A nanobody against a VOC family protein

A leucine on one of the target's strands lay at the heart of this site, with glutamates nearby and loops on either side. The target was a VOC family protein from a Candidatus Bathyarchaeota archaeon.

Target sequence: MMKGIEGMITFTYYYDIEKAAEFYRETLEFEEVLSKDWVKIYKLGQDSHIGLVDAKMGHLKPASEKPVMLSVYVEDVYAVHKMLDEKGVKTNHPPQSSGDLDMKGFLLEDTEGYVIEFLTFYTKPYGE

Starting nanobody: EVQLVESGGGLVQAGGSLRLSCVASGITILSSQLAWYRQPPGNERDWVATIFRSRIYYADSVKGRFTVSRDNAKNTLYLQMNSLEPEDTATYYCWDYGNKIWGQGTLVTVSS

Structure prediction before any mutation:
């Protein structure tokens, strides 16, 4: 087993990093922990981060197909959905169960088509 | 250009089944967030189901009766509708979240 893992940063790449940063910082209200012209980093919970990278300065270019889903698990997905609804963010469906996991969730897309899932686990599948 | 074309609608008796198709061009359905909506006569469009990769969400009113699936080789999204009820009468649309494009719809009429 690998030892000493302290967290993870997922980097996503954008043609318009400032528009993306506004969405994550202002609309989703994620905590911004670093902001430079070419990268913005947001803290998610205790040890997770998402980093937004300007495509002009990064080593990866955004594709029209984003083969990832950014799953953000939260304490109360209904509260998150309500906050977004009050801000006028159209989530296309209310929180619902999916598959055979004991959870409720919903999907939305960020400014450049990365799919974000917010969900609450009522029985955690990973043993905590 | 992104285009979505629904088909498979028709008249069916209550308790019957239909399978709707949504053929996509200009996108790859495997990597797209897609949905089925329906619009009952004289009403607003109602969300039916959403699919992205392996994640599928259903509205409570159709859960257990409707199933979403894909055929990646045909770039086609399906809606299998079983145990149809008169309340399921609507024009059914597929929707692409990423490009914000609707199909033209296919009419389903469920007679009692």
């Amino acid at each position: 087993m690998m030892k000493g893992i302290e967290g993870m940063i997922t980097f996503t790449y954008y043609y318009d990093i400032e528009k993306a940063a506004e969405f994550y910082r202002e609309t989703l209200e994620f905590e911004e922990v670093l902001s430079k012209d070419w990268v913005k980093i947001y803290k998610l919970g205790q040890d997770s981060h998402i980093g937004l990278v300007d495509a002009k300065m990064g080593h990866l270019k955004p594709a029209s197909e984003k083969p990832v889903m950014l799953s953000v698990y939260v304490e109360d997905v209904y509260a998150v959905h309500k906050m977004l609804d009050e801000k006028g963010v159209k989530t296309n469906h209310p929180p619902q169960s999916s598959g055979d996991l004991d959870m409720k969730g919903f999907l939305l897309e960020d400014t450049e088509g990365y799919v974000i899932e917010f969900l609450t686990f009522y029985t955690k599948p990973y043993g905590e | 250009e992104v285009q979505l074309v629904e088909s498979g609608g028709g008249l069916v008796q209550a308790g019957g089944s239909l399978r709707l198709s949504c053929v996509a061009s200009g996108i790859t359905i495997l990597s797209s967030q897609l949905a089925w909506y329906r619009q009952p006569p004289g009403n607003e469009r109602d969300w039916v189901a959403t699919i992205f990769r392996s994640r599928i969400y259903y509205a409570d009113s159709v859960k257990g009766r409707f199933t979403v699936s894909r055929d990646n080789a045909k770039n086609t999204l399906y809606l299998q509708m079983n145990s149809l009820e008169p309340e399921d009468t609507a024009t059914y649309y597929c929707w692409d979240y990423g490009n914000k494009i609707w199909g033209q719809g296919t009419l389903v009429t469920v007679s009692s």

Numbering ran sequentially along each chain, without an antibody scheme. Every structure, and the effect of every substitution, was computed rather than measured. Each mutant was built from and compared with the template, the best design up to that point.

Mutant 1 combined S31R in CDR1 with T50S and Y57S in CDR2. Binder S31 had hydrogen-bonded to target E65, and T50 had grazed target H93 and L107. Y57 had nestled among the target's H93, Q96, S97, S98, M103, G105 and L107, hydrogen-bonding to E117. Seemingly, the mutant's predicted affinity was far lower than the template's. No reliable pose emerged. Removing so well-connected a ring was a plausible cause, though the substitutions could not be separated.

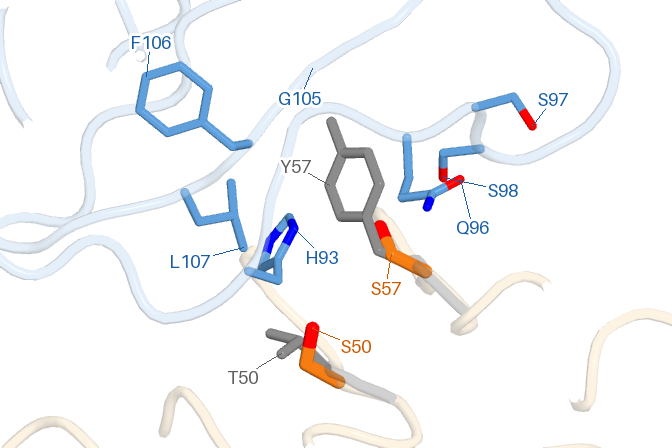
Y57S and T50S on the template's pose near target H93, Q96 and L107, with old side chains gray, new ones orange and target residues blue. Only one of the repeated predictions is pictured each time, with dashes for its possible hydrogen bonds; some don't hold up in repeat predictions, and the text doesn't count them.

Mutant 2 carried R55G and Y58R in CDR2 and Y97F in CDR3. Binder R55 had formed a salt bridge with target E117, Y58 had brushed target Q96, and Y97 had rested on target N92. Relative to the template, it was predicted to bind far worse. Its placement was uncertain. Glycine could not pair with a glutamate, but the other substitutions may also have contributed.

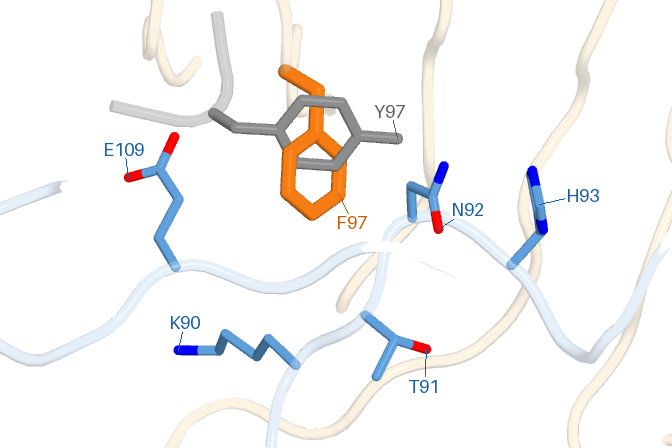
Y97F beside target K90, N92 and E109.

Mutant 3 brought together S31H, Y57Q and Y97R, replacing the binder's contacts with target E65, the pocket around L107, and N92, respectively. Its computed affinity came out far behind the template's. The complex was not modelled convincingly. Glutamine could still donate a hydrogen bond but lacked tyrosine's flat face, one possible explanation among several.

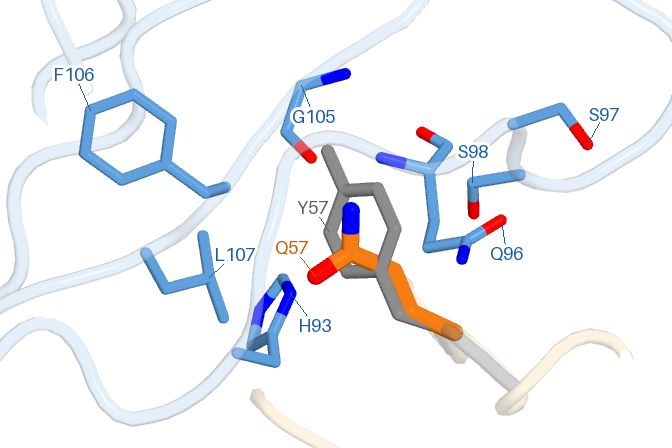
Y57Q on the template's pose, among target H93, Q96 and L107.

Mutant 4 contained F52T, Y57R and G98A. In CDR2, F52 had lain against target M69 and V115 while Y57 occupied its pocket; in CDR3, G98 had just reached target E109. The set was a large predicted loss for binding. No dependable arrangement was found, perhaps because two aromatic contacts had been given up at once.

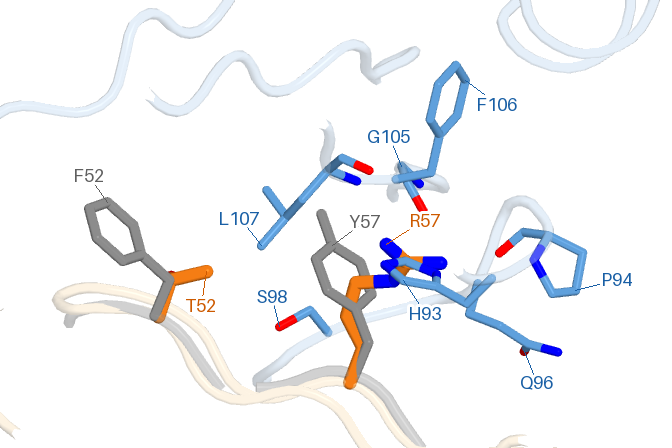
Y57R and F52T on the template's pose, with target H93, Q96 and L107.

Mutant 5 joined R53S, Y57T and Y97F. The CDR2 residue R53 had leaned on target P67, Y57 on the pocket, and Y97 on target N92. Its modelled affinity appeared far lower than the template's, and it found no settled position. Threonine was probably too short to span the pocket, although it was not tested alone.

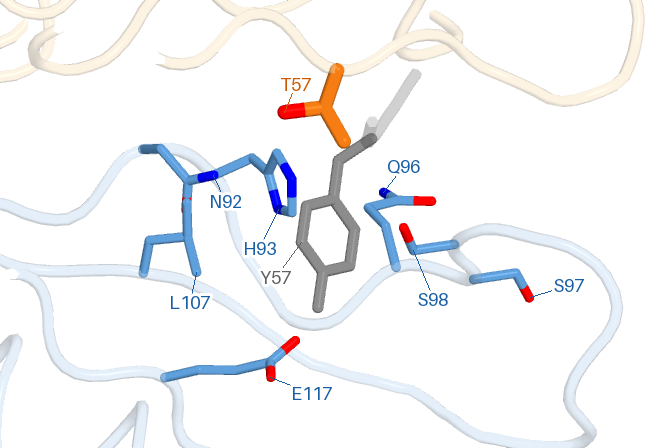
Y57T near target H93, Q96, L107 and E117.

Mutant 6 made one substitution, F52W, at the binder ring that had covered target M69 and V115. Relative to the template, it was expected to bind far worse. No trustworthy pose remained. Tryptophan preserved aromatic character, so its larger double ring probably did not fit the available space.

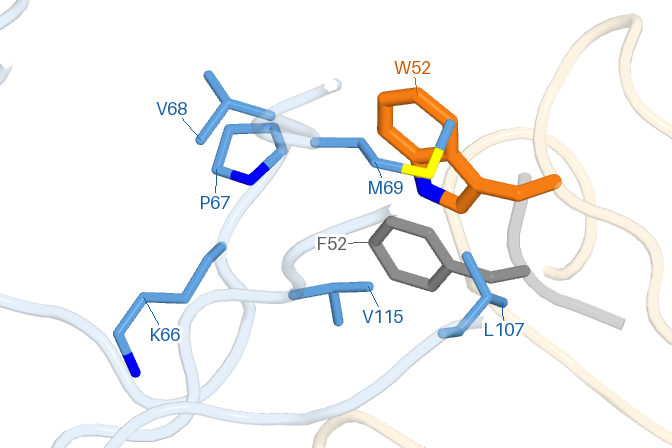
F52W beside target K66, V68, M69 and V115.

Mutant 7 combined F52P, Y57W and G98D. The old residues had met the target at M69 and V115, in the pocket, and faintly at E109, respectively. Its predicted affinity fell far behind the template's, with no credible complex. Proline might have distorted CDR2, tryptophan crowded the pocket, or aspartate repelled target E109.

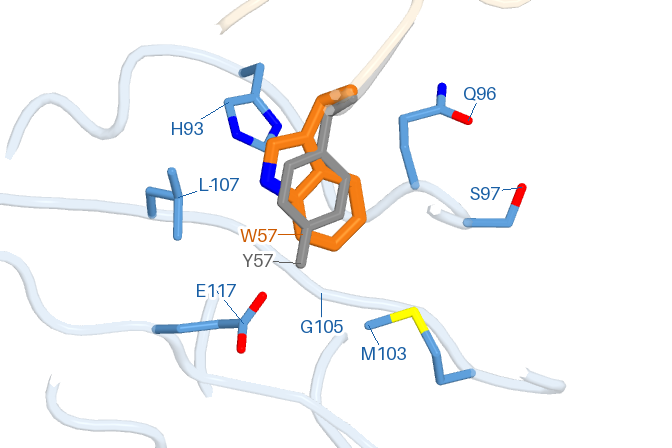
Y57W on the template's pose, among target H93, M103, L107 and E117.

Mutant 8 carried Y57S, Y58R and G98R. Binder Y57 had filled the pocket, whereas Y58 and G98 had only skimmed target Q96 and E109. Together, these were a large computed loss for binding. The pose was unresolved. Losing the ring at binder position 57 was again a suspect, and the other substitutions could not be judged individually.

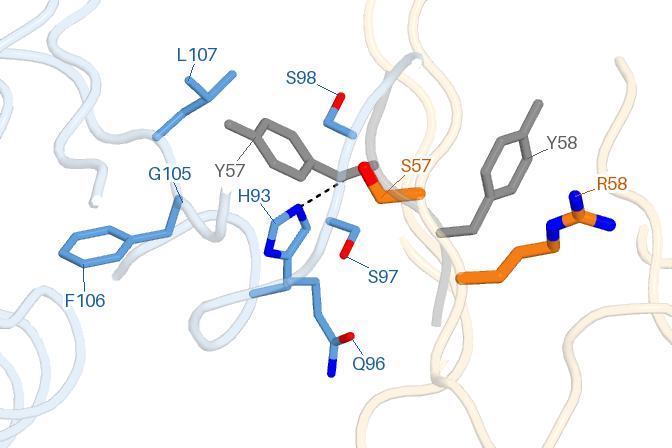
Y57S and Y58R near target H93, Q96 and L107.

Mutant 9 made Y57N alone, replacing the binder tyrosine that had stretched from target H93 to E117. Seemingly, its predicted affinity was far below the template's. It had no reliable placement, so changing this position alone was enough to upset the modelled interface. Asparagine presumably supplied neither the packing surface nor the reach.

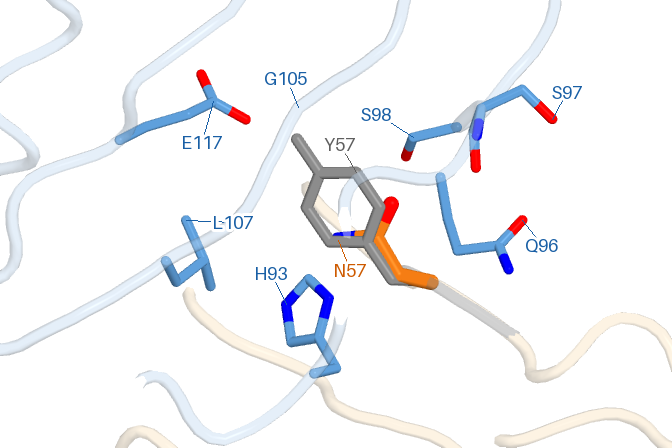
Y57N on the template's pose, near target H93, L107 and E117.

Mutant 10 contained S31A, F52Y and R53S, whose old side chains had touched target E65, the M69 and V115 patch, and P67, respectively. Relative to the template, it was predicted to bind better, and it became the new template. Binder Y52 retained the patch, added packing on target V68, and hydrogen-bonded to the backbone of target K66 and V68. A31 still touched target E65, though without a hydrogen bond, while the backbone of binder T28 gained one to that glutamate. S53 made no lasting contact. The new hydroxyl was an attractive explanation, since it could engage backbone with little added bulk, but credit belonged to the set.

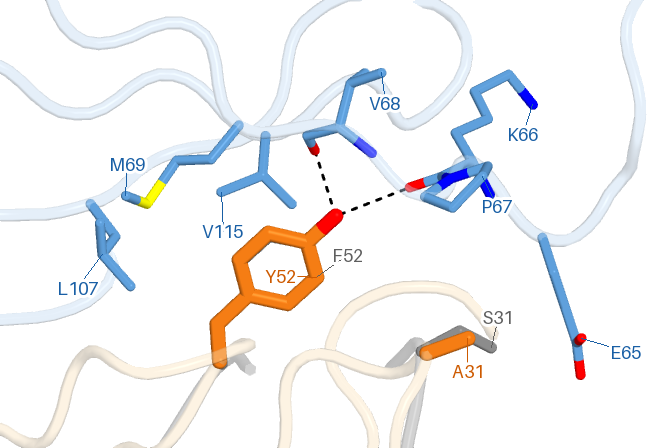
F52Y and S31A with target E65, K66, V68, M69 and V115.

Mutant 11 made G98R alone, at the CDR3 glycine that had scarcely reached target E109. Its computed affinity came out ahead of the template's, and the substitution was carried forward. R98 formed a salt bridge with target E109, lay against G113, and hydrogen-bonded to the backbone of S64 and G113. These contacts apparently outweighed the nearby positive charge of target K66. Binder Y37 gained packing on target N92, and W95 a hydrogen bond to it. Meanwhile, binder T28 lost its backbone bond to target E65, Y52 its packing on V68, and Y97 its packing on N92.

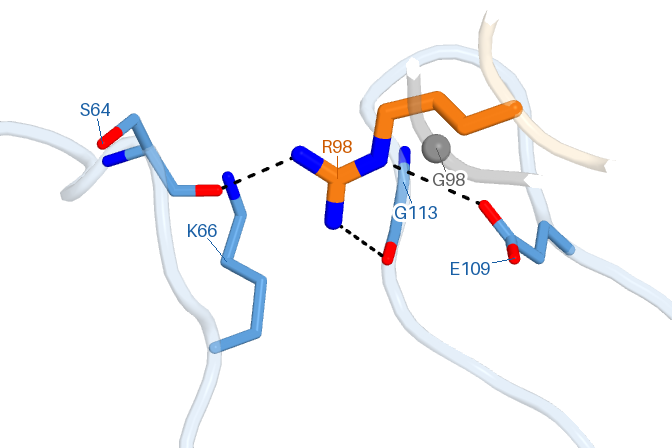
G98R among target S64, K66, E109 and G113.

Mutant 12 tested Y57I, at the binder ring that still packed on target H93 and L107 and bonded to E117. It was a large predicted loss for binding, and no convincing pose resulted. Hydrophobicity alone was evidently insufficient, perhaps because branched isoleucine offered neither a flat ring nor a hydroxyl.

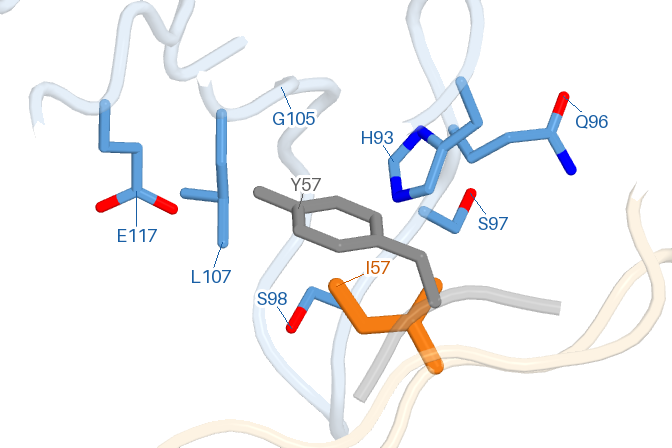
Y57I near target H93, Q96, L107 and E117.

Mutant 13 combined A35H, Y57S and R98N. Binder A35 had lightly touched target N92, Y57 had held the pocket, and R98 had paired with target E109. Its modelled affinity appeared far lower than the template's. The placement was unreliable, plausibly because both the ring and the salt bridge were gone; the histidine's effect remained unknown.

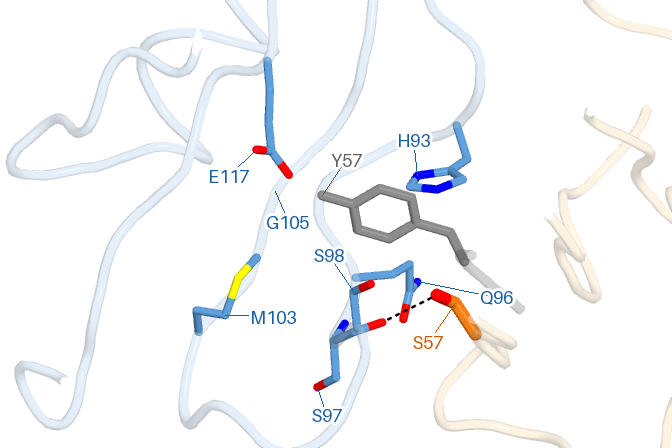
Y57S among target H93, Q96, M103 and E117.

Mutant 14 carried Q33M, Y52F and Y97L. In CDR1, Q33 had hydrogen-bonded to target N92 and E109 and touched L107. Y52 had bonded to the backbone of target K66 and V68. Y97 now lay on target K90, L108 and E109, bonding to the K90 backbone. Relative to the template, the mutant was expected to bind worse. M33 packed on target L107, L108 and V115, F52 kept M69 and V115, and L97 touched only E109, as R98 now also did. All three replaced residues' hydrogen bonds disappeared, as did binder W95's bond to target N92. Nonpolar packing apparently could not compensate.

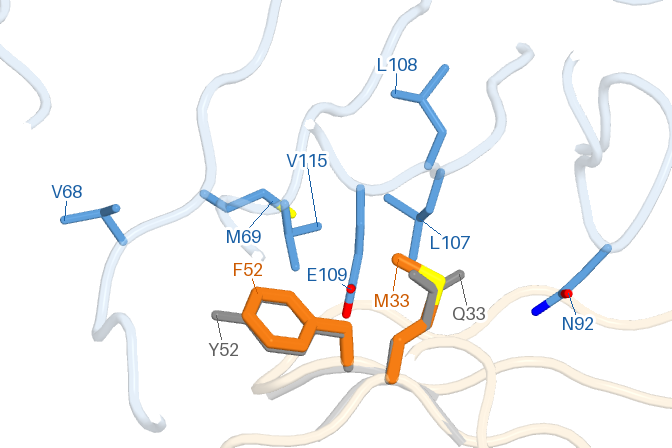
Y52F and Q33M with target M69, N92, L107, E109 and V115.

Mutant 15 made Y57W alone, exchanging the binder ring that had sat between target H93, M103 and L107. Its predicted affinity came out far behind the template's, without a dependable pose. Aromaticity did not suffice either: tryptophan was probably too wide, or unable to reproduce the bond to target E117.

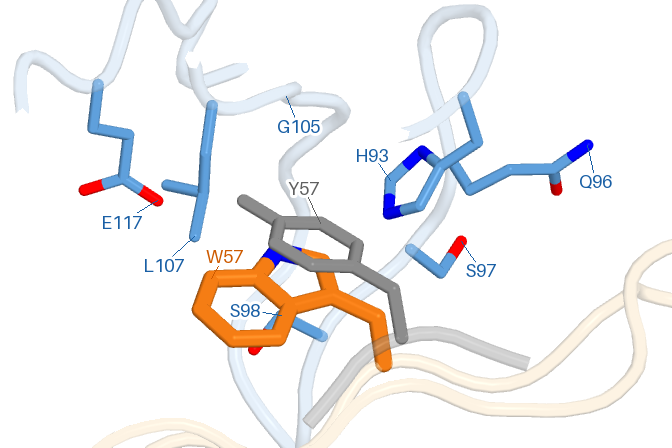
Y57W near target H93, Q96, L107 and E117.

Mutant 16 made Y52G, at the binder residue that had covered target M69 and V115 and bonded to the neighboring loop's backbone. This was a large computed loss for binding. Glycine only grazed target M69 and L107. Since phenylalanine had been tolerated here, losing the ring probably mattered more than losing the hydroxyl, though added loop flexibility might have contributed.

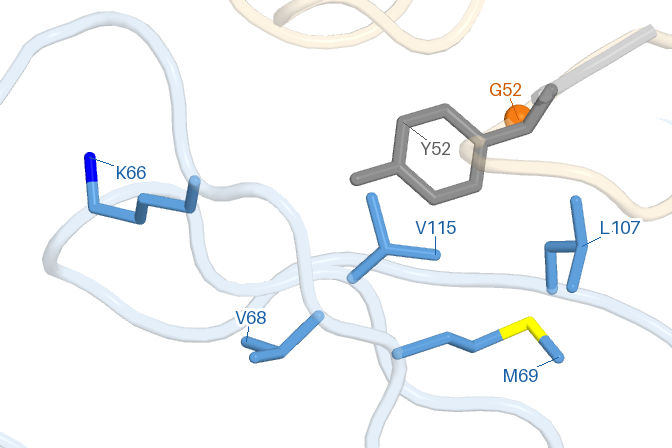
Y52G beside target K66, V68, M69 and V115.

Mutant 17 made Y97I, replacing the binder tyrosine that had packed on target K90, L108 and E109 and bonded to the K90 backbone. Seemingly, its predicted affinity was lower than the template's. I97 rested on target N92 instead, and binder Y37 lost its bond to that residue's backbone. The shorter, nonpolar side chain presumably could not reach tyrosine's partners.

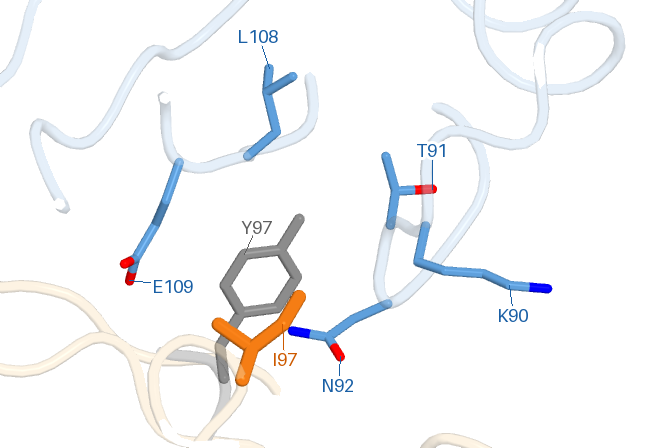
Y97I among target K90, N92, L108 and E109.

Mutant 18 combined A35K, Y58W and Y97R. Binder A35 and Y58 had made only glancing contact with target N92 and Q96, while Y97 had lain along target K90, L108 and E109. Relative to the template, it was predicted to bind far worse, and no reliable pose emerged. Crowding near target N92 or repulsion from K90 was possible, but the cause could not be isolated.

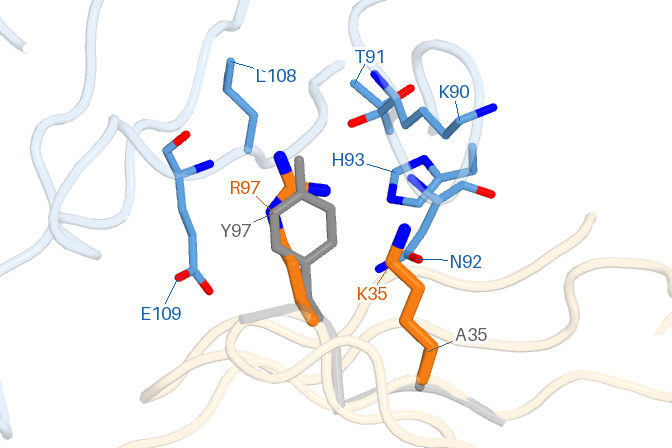
Y97R and A35K on the template's pose, near target K90, N92 and E109.

The best design overall was mutant 11, carrying S31A, F52Y, R53S and G98R. It was predicted to bind far better than the starting nanobody, although confidence in its interface was only moderate.

Final nanobody: EVQLVESGGGLVQAGGSLRLSCVASGITILASQLAWYRQPPGNERDWVATIYSSRIYYADSVKGRFTVSRDNAKNTLYLQMNSLEPEDTATYYCWDYRNKIWGQGTLVTVSS

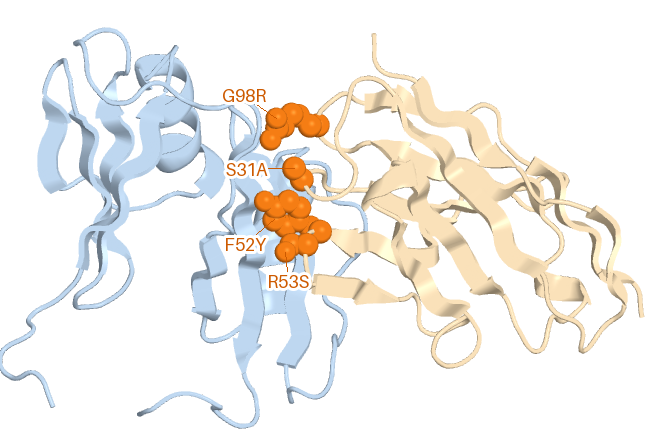
The final complex, with the target pale blue, the binder pale orange and the substituted side chains as orange spheres.

What did this target want? Above all, the predictions favored tyrosine at binder position 57, packed beside target H93 and L107 and bonded to E117. At binder position 52, they favored a single aromatic ring over target M69 and V115, probably with a hydroxyl for the adjacent backbone. They favored arginine at binder position 98, paired with target E109, and tyrosine at 97, reaching target K90.

Around these, the best model retained binder R55 against target E117, binder Q33 between target N92 and E109, and framework residues Y37 and W47 on the target's N92 to Q96 loop, though none was tested alone. The predictions argued against tryptophan at binder position 52 or 57, shrinking either ring away, and trading the interface's hydrogen-bonding side chains wholesale for nonpolar ones.